Tuning a nanobody against an XRE family regulator

The target is an XRE family transcriptional regulator from the Terrabacteria group, or possibly one domain of it. The nanobody's site is mostly helical, with alanines, leucines and a methionine set among polar side chains.

Target sequence: MPESFGQRLGRLRALHGWTQQALADRLALSRVAISHFEMGLATPSERTVILLAGLFRLEPHELVADTFYPEGKSLRLPSVAPRYSEVELQLALCARDLAWCERLPAARAEMLLHWQTNLEQLHRNCVDLHERQLIQAMLAQLS

Starting nanobody: EVQLVESGGGLVQAGGSLRLSCVASGITDGLYLVAWYRQPPGNERDWVATIVRRAPVYADSVKGRFTVSRDNAKNTLYLQMNSLEPEDTATYYCWDYVRRIWGQGTLVTVSS

Predicted complex (target, then binder):
Amino acid sequence: MPESFGQRLGRLRALHGWTQQALADRLALSRVAISHFEMGLATPSERTVILLAGLFRLEPHELVADTFYPEGKSLRLPSVAPRYSEVELQLALCARDLAWCERLPAARAEMLLHWQTNLEQLHRNCVDLHERQLIQAMLAQLS
Amino acid sequence: EVQLVESGGGLVQAGGSLRLSCVASGITDGLYLVAWYRQPPGNERDWVATIVRRAPVYADSVKGRFTVSRDNAKNTLYLQMNSLEPEDTATYYCWDYVRRIWGQGTLVTVSS
Repeated sequence: MPESFGQRLGRLRALHGWTQQALADRLALSRVAISHFEMGLATPSERTVILLAGLFRLEPHELVADTFYPEGKSLRLPSVAPRYSEVELQLALCARDLAWCERLPAARAEMLLHWQTNLEQLHRNCVDLHERQLIQAMLAQLS
Repeated sequence: EVQLVESGGGLVQAGGSLRLSCVASGITDGLYLVAWYRQPPGNERDWVATIVRRAPVYADSVKGRFTVSRDNAKNTLYLQMNSLEPEDTATYYCWDYVRRIWGQGTLVTVSS
């Protein structure tokens, strides 16, 4: 029996150790939207499928294969997804949070501690020279 | 809808200079994390430089020759390219990490 797209999404998310909120953050979506996709209550757009494919390191057609994702939408998917590294995603989330804390200074100390801890761990596990440089540059600015 | 538009490319002699611009439109909350990439003819896109918040980070191949900067009041990213070499020939793209959008690119050709 083929799994539904929602079942596949939940399985892939769990394999990466991500909560629904964590996946939603990576896609700039709400957790409710992820929950609705996983329950089969909503169908992700082609753009969302492309982003998911990049996050899961799959091609878009592989992600939707054998899942009943609508054929009309499937035909519009590209053969190759952009590759997004976990490092680039975490740096983008950090940048977003730093922009927010300029408007909400009361949360600044906790947010900085969270990101310093998170980025230090990311740096320890990162082997790519380019990504290591970006992590270090962000860490230096968290003070 | 957010769009990035590069400009300033052209033909230049080796040893020359160019300044590229990337103008972001449709933005209300500014540019947070932005980069320049380049794609030499027949090759994959290569990273050139990123502004991480306030600090520039450069690929080794361009360090000392290229300078990236940002003007947040104009939502514009710049790349000053000096001491250009034929190996710098490429289409140059800007990239917004937060919004996950590319510009359309501007072609730089460095002749011998």

Every structure and outcome here is a computed prediction, untested by experiment. Residues are numbered sequentially along each chain, not by an antibody scheme.

Initially, the binder's CDR1 loop rests on target L91, A92 and A99, CDR2 mainly follows the target helix from Q133 to Q141, and CDR3 meets target Y84, E88 and A92. Each mutant adds swaps to the best binder so far, the reference, and is judged against it.

1. Does V52M/Y97R bind more tightly than the starting design? Result: No, predicted binding is weaker. Binder V52 sits against target A137 and M138, and binder Y97 against target E88. The mutant has no reliable pose, so although arginine could in principle pair with that glutamate, nothing shows that it does.

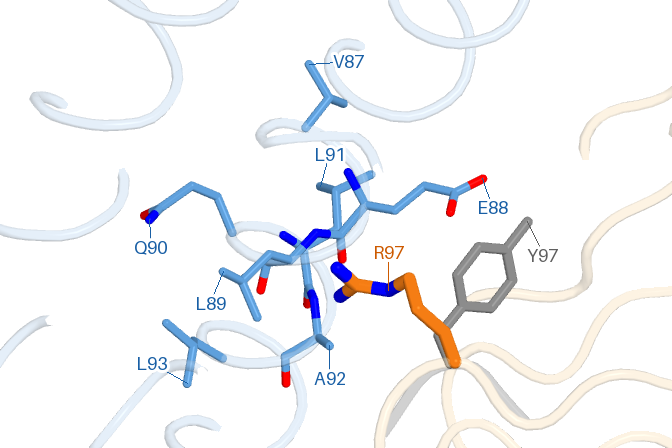
Y97R overlaid on the reference pose near target E88 and A92, with the old side chain gray, the new one orange and target residues blue. In every panel, a dashed line is a polar contact in that particular model; the description keeps to bonds found in a majority of the models.

2. Were the binder to carry L33A/Y97V/R100H, how would it fare? Result: Likely worse than the reference. Binder L33 covers target L91 and A92, while the two CDR3 residues meet target E88 and Y84. All three side chains shrink, which may cost packing, but the mutant cannot be placed with confidence.

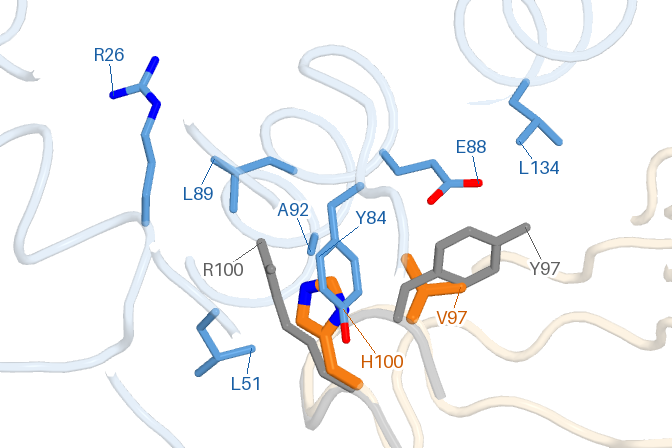
Y97V and R100H overlaid on the reference pose near target L51, Y84 and E88.

3. Quick check on W95F/Y97E/V98E: gain, loss or wash? Result: A predicted loss. These CDR3 positions originally touch target Y84, E88 and A92, respectively. The new arrangement is uncertain, though two added negative charges near target E88 could be repelled.

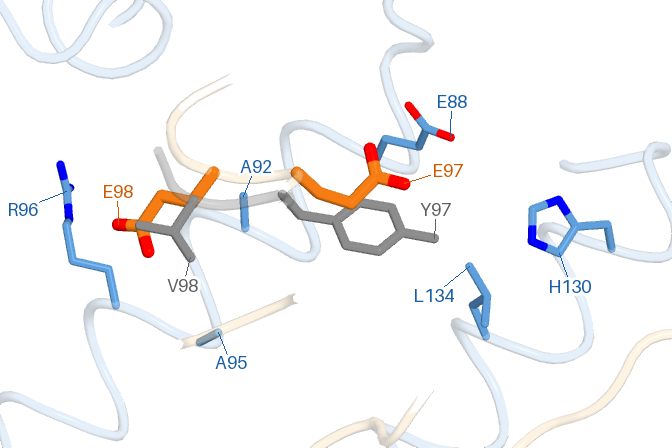
Y97E and V98E overlaid on the reference pose near target E88, A92 and R96.

4. Does R53L/A55V impair binding? Result: No, it improves predicted binding. In CDR2, R53 lies against target L98 and Q141 and hydrogen bonds to the latter's backbone. Leucine gives up that bond and nestles against target A95, M138 and Q141. Binder V55 presses on target Q141, which alanine only grazed. Better nonpolar packing may explain the gain, though neither swap is tested alone. Both carry forward.

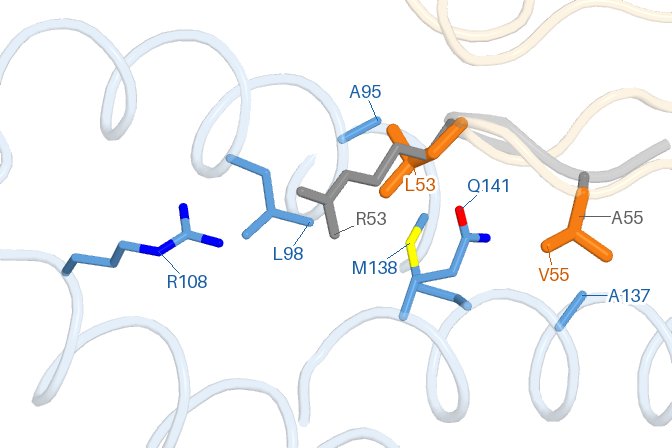
R53L and A55V beside target A95, L98, M138 and Q141.

5. Does Y32N/V57I/Y97F reduce binding? Result: Yes, predicted binding falls sharply. In the reference, Y32 touches target A99, binder V57 meets target Q133 and L134, and binder Y97 meets target E88. The swaps remove a ring, add a carbon and delete a hydroxyl, respectively. Without a dependable pose, the contacts cannot say which matters.

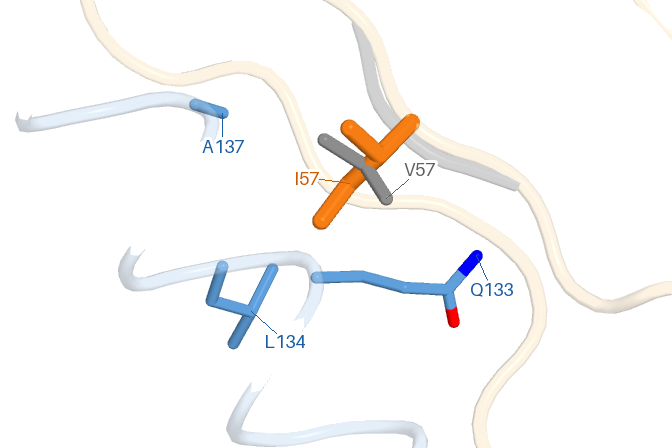
V57I overlaid on the reference pose near target Q133, L134 and A137.

6. If Y32F/L53A went in, would the complex be more or less stable? Result: Much less stable, as modelled. Binder position 32 loses its hydroxyl near target A99, and position 53 loses most of the side chain that reaches target A95, M138 and Q141. No clear pose emerges, and the size of the drop is unexplained.

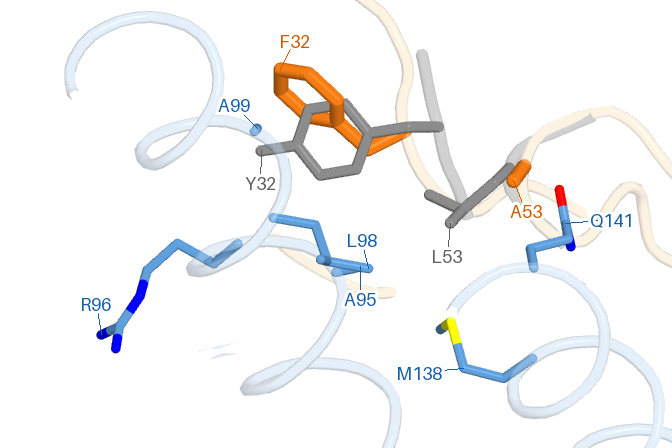
L53A and Y32F overlaid on the reference pose near target A95, A99, M138 and Q141.

7. Does Y32V bind more tightly than the reference? Result: No, predicted binding is essentially unchanged. The tyrosine's contact with target A99 disappears, the pose shifts, and valine just brushes target A95. This suggests that the CDR1 ring is dispensable. The reference stays as it is.

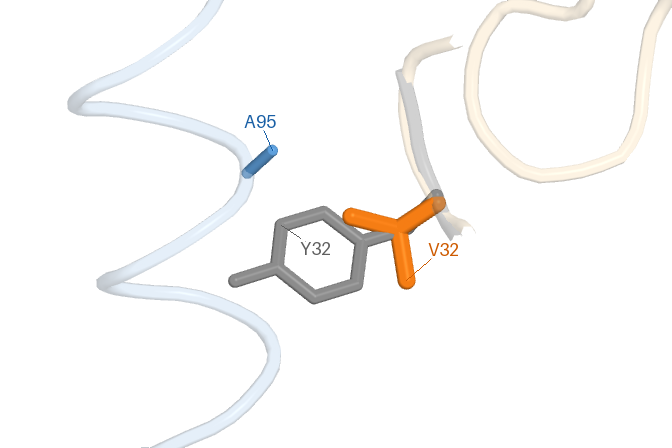
Y32V near target A95, with the old binder overlaid on the new pose.

8. How would a binder carrying T50N/Y97W fare? Result: Likely far worse than the reference. Binder T50 leans on target L134, and binder Y97 on target E88. Asparagine may suit a leucine neighbour poorly, and tryptophan may not fit where tyrosine does, but there is no trustworthy pose to check either idea.

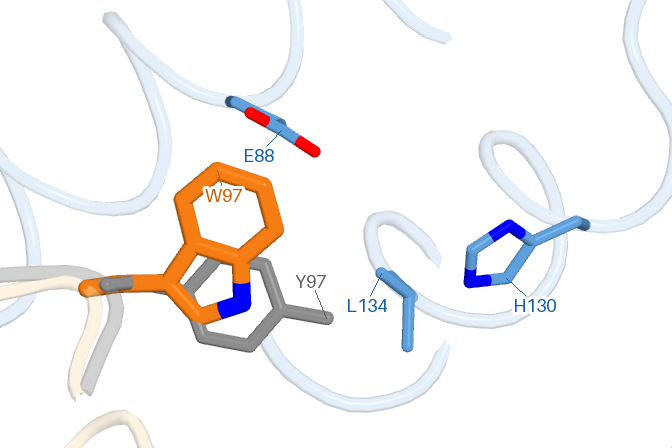
Y97W overlaid on the reference pose near target E88, H130 and L134.

9. Is L53N/V57Q a gain, a loss or a wash? Result: A large predicted loss. Two nonpolar CDR2 side chains, whose partners include target M138 and L134, become polar amides, and the binder's placement becomes uncertain. Burying amides without hydrogen-bond partners is costly, which could be the problem here.

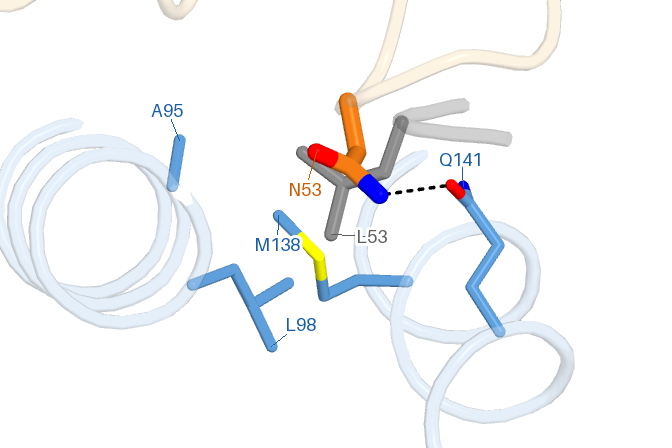
L53N beside target A95, L98, M138 and Q141.

10. Does Y32N/V55G impair binding? Result: Yes, predicted binding is badly impaired. The binder's tyrosine rests on target A99 and its valine on target Q141, while the mutant finds no convincing pose. Glycine removes a packing side chain and may loosen CDR2, though this pair does not separate the two swaps.

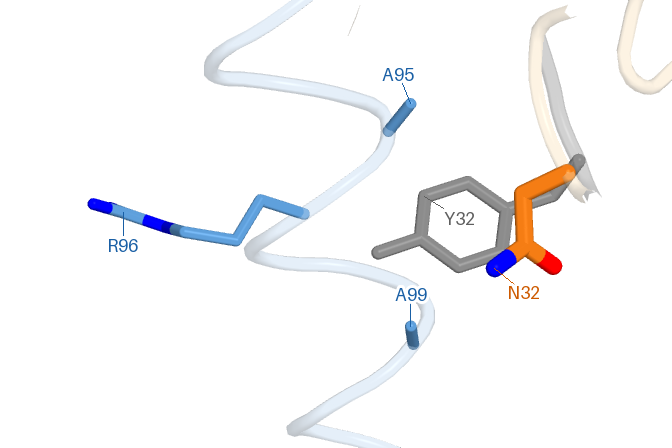
Y32N overlaid on the reference pose near target A95, R96 and A99.

11. Does L33D/T50V/Y97D reduce binding? Result: Yes, computed binding drops steeply. In this reference, L33 contacts target L91 and A95, binder T50 contacts target L134, and binder Y97 contacts target E88. The new pose is unresolved, but one aspartate would face a nonpolar patch and the other a like charge, both plausible penalties.

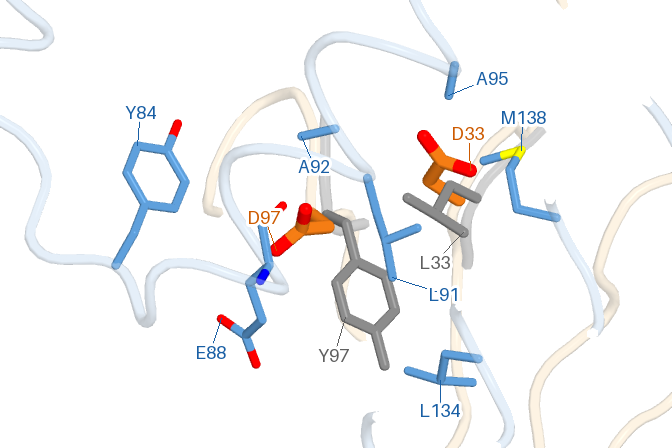
L33D and Y97D overlaid on the reference pose near target E88, L91 and A95.

12. With V98L, would the complex be more or less stable? Result: More stable, by prediction. In CDR3, valine touches only target A92, whereas the longer leucine also reaches target L93 and R96. That wider coverage of the helix seems to outweigh a lost hydrogen bond between binder W47 and target H130. V98L joins the reference.

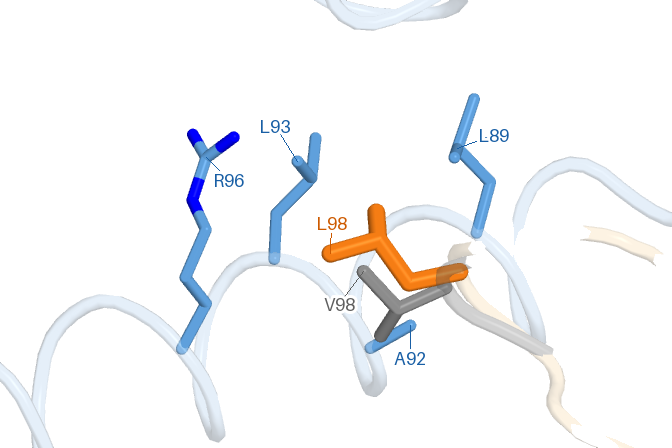
V98L near target A92, L93 and R96, with the old binder overlaid on the new pose.

13. Does Y32N/L33F/L53A bind more tightly than the reference? Result: Yes, predicted binding is tighter. Binder F33 keeps leucine's contacts with target L91 and A92 and adds target E88. The other two positions retreat: binder 32 goes from target A95, R96 and A99 to A95 alone, and binder 53 from target A95, L98, M138 and Q141 to M138 alone. Meanwhile, binder R54 gains a salt bridge with target E102. Perhaps the smaller residues let the loops settle around the new ring. Y32N and L53A each appeared in earlier losses, so context seems to matter, and no single swap earns the credit. All three carry forward.

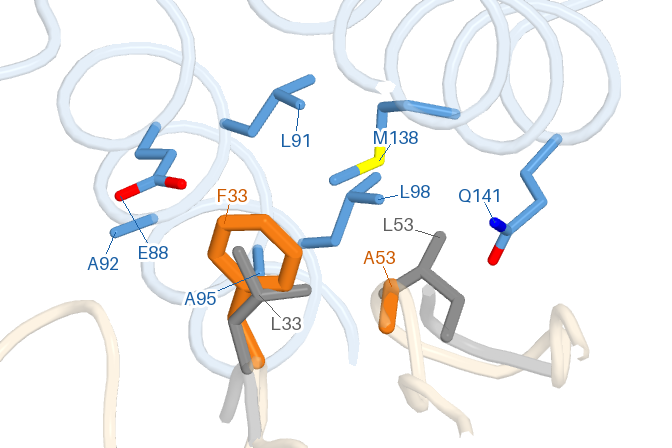
L33F and L53A beside target E88, L91, A92 and M138.

14. Were the binder to carry D29G/F33P/V52N, how would it fare? Result: Likely far worse than the reference. Binder D29 only skims target R96, but binder F33 covers target E88, L91 and A92. Binder V52 fits against target A137 and M138, its backbone hydrogen bonding to target Q141. The mutant cannot be reliably positioned; proline and asparagine may disrupt packing on both helices at once.

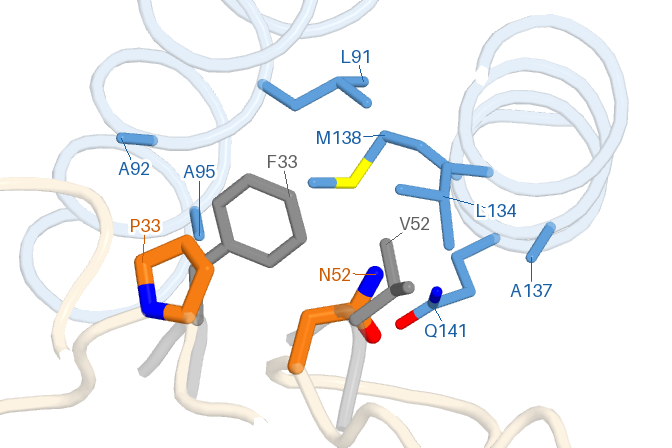
F33P and V52N overlaid on the reference pose near target L91, A92, A137 and M138.

15. Quick check on D29Y/A53L/R100V: gain, loss or wash? Result: A large computed loss. Binder Y29 reaches target A99 and W100, binder L53 adds target Q141, and binder position 100 moves from target L51 to P82 and Y84. Binder V55 and W95 also pick up target A137 and Y84, respectively. However, binder N32 leaves target A95, and the salt bridge to target E102 breaks. The contacts do not readily explain so large a drop.

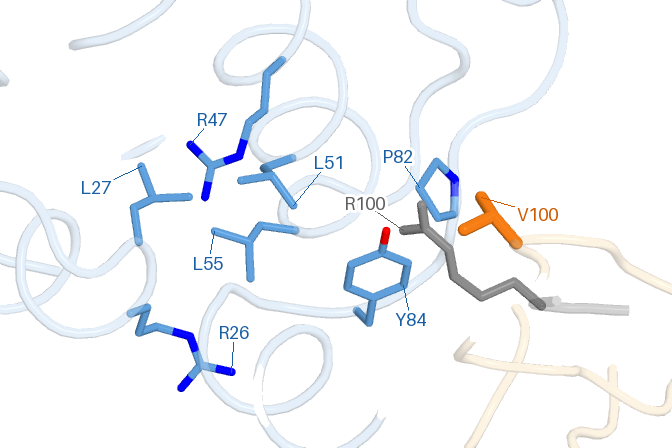
R100V beside target L51, P82 and Y84.

16. Does F33H/R54F/L98F impair binding? Result: Yes, modelled binding is severely impaired. Histidine puts a more polar ring by target L91, and R54F removes the charge paired with target E102. L98F adds bulk where leucine now meets target A28 and A92. With no credible pose, any of these could contribute.

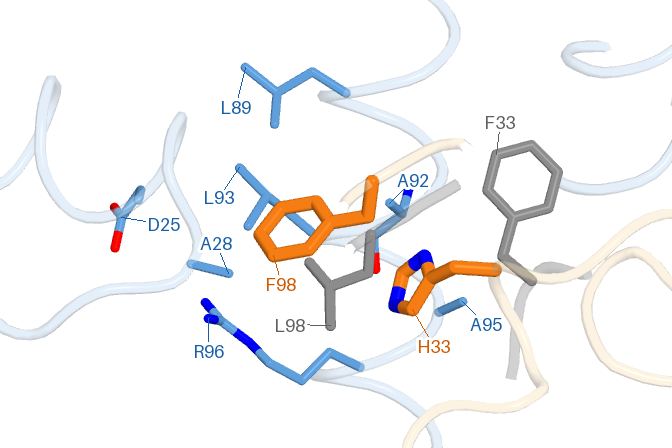
F33H and L98F overlaid on the reference pose near target A28, A92 and A95.

17. Does F33R reduce binding? Result: Yes, predicted binding is greatly reduced. This one swap replaces the ring lying across target E88, L91 and A92, and leaves no well-defined pose. A flexible, charged side chain apparently suits this largely nonpolar patch poorly, even with a glutamate nearby.

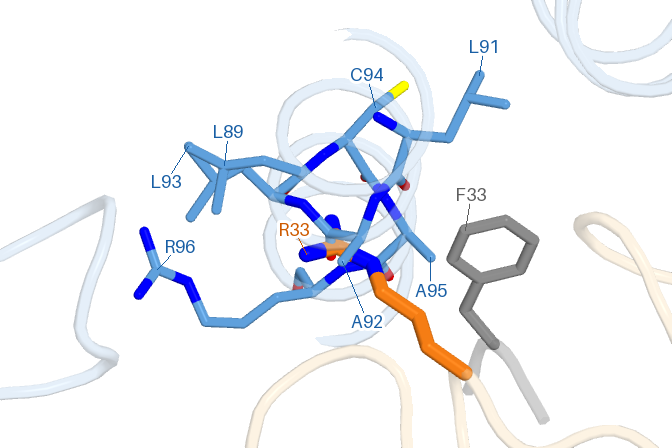
F33R overlaid on the reference pose near target L91, A92 and A95.

18. If R54N went in, would the complex be more or less stable? Result: About equally stable, by prediction. Asparagine loses the salt bridge with target E102 but keeps the backbone hydrogen bond to target Q141. The bridge therefore seems to add little, and its loss alone is unlikely to explain mutants 15 and 16. The reference keeps R54.

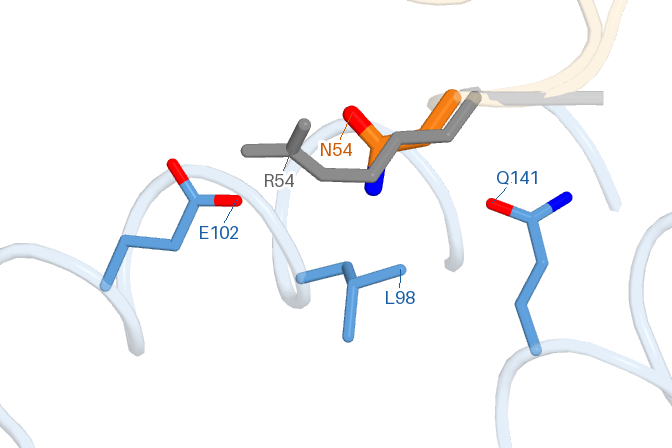
R54N beside target L98, E102 and Q141.

The best design overall is mutant 13, which differs from the start by Y32N/L33F/R53A/A55V/V98L. It is predicted to bind far better than the starting nanobody, with moderate confidence in the modelled interface.

Final nanobody: EVQLVESGGGLVQAGGSLRLSCVASGITDGLNFVAWYRQPPGNERDWVATIVARVPVYADSVKGRFTVSRDNAKNTLYLQMNSLEPEDTATYYCWDYLRRIWGQGTLVTVSS

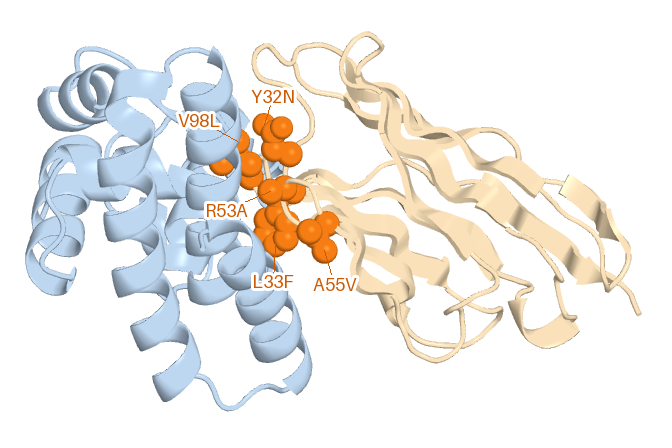
The whole final complex, with the target pale blue, the binder pale orange and side chains that differ from the start as orange spheres.

So what does this target want? The predictions favor nonpolar coverage of two helices. On the first, binder F33 lies over target E88, L91 and A92, and binder L98 also meets target A92. Single swaps give the clearest evidence here: leucine beats valine at binder 98, and phenylalanine far outperforms arginine at binder 33. Binder Y97 looks worth keeping, since every mutant that replaces it loses, although it is never changed alone.

On the second helix, from target Q133 to Q141, the predictions favor compact, mostly nonpolar CDR2 side chains: T50, V52, A53, V55 and V57, supported by backbone hydrogen bonds from binder 52 and 54 to target Q141. The best size at binder 53 appears to depend on the accompanying swaps, and neither a ring at binder 32 nor a charge at binder 54 seems necessary.

The predictions argue against charged or strongly polar residues at binder 33, acids near target E88, and amides facing target L134 and M138. Apart from F33R, those warnings come from combined swaps and are less certain.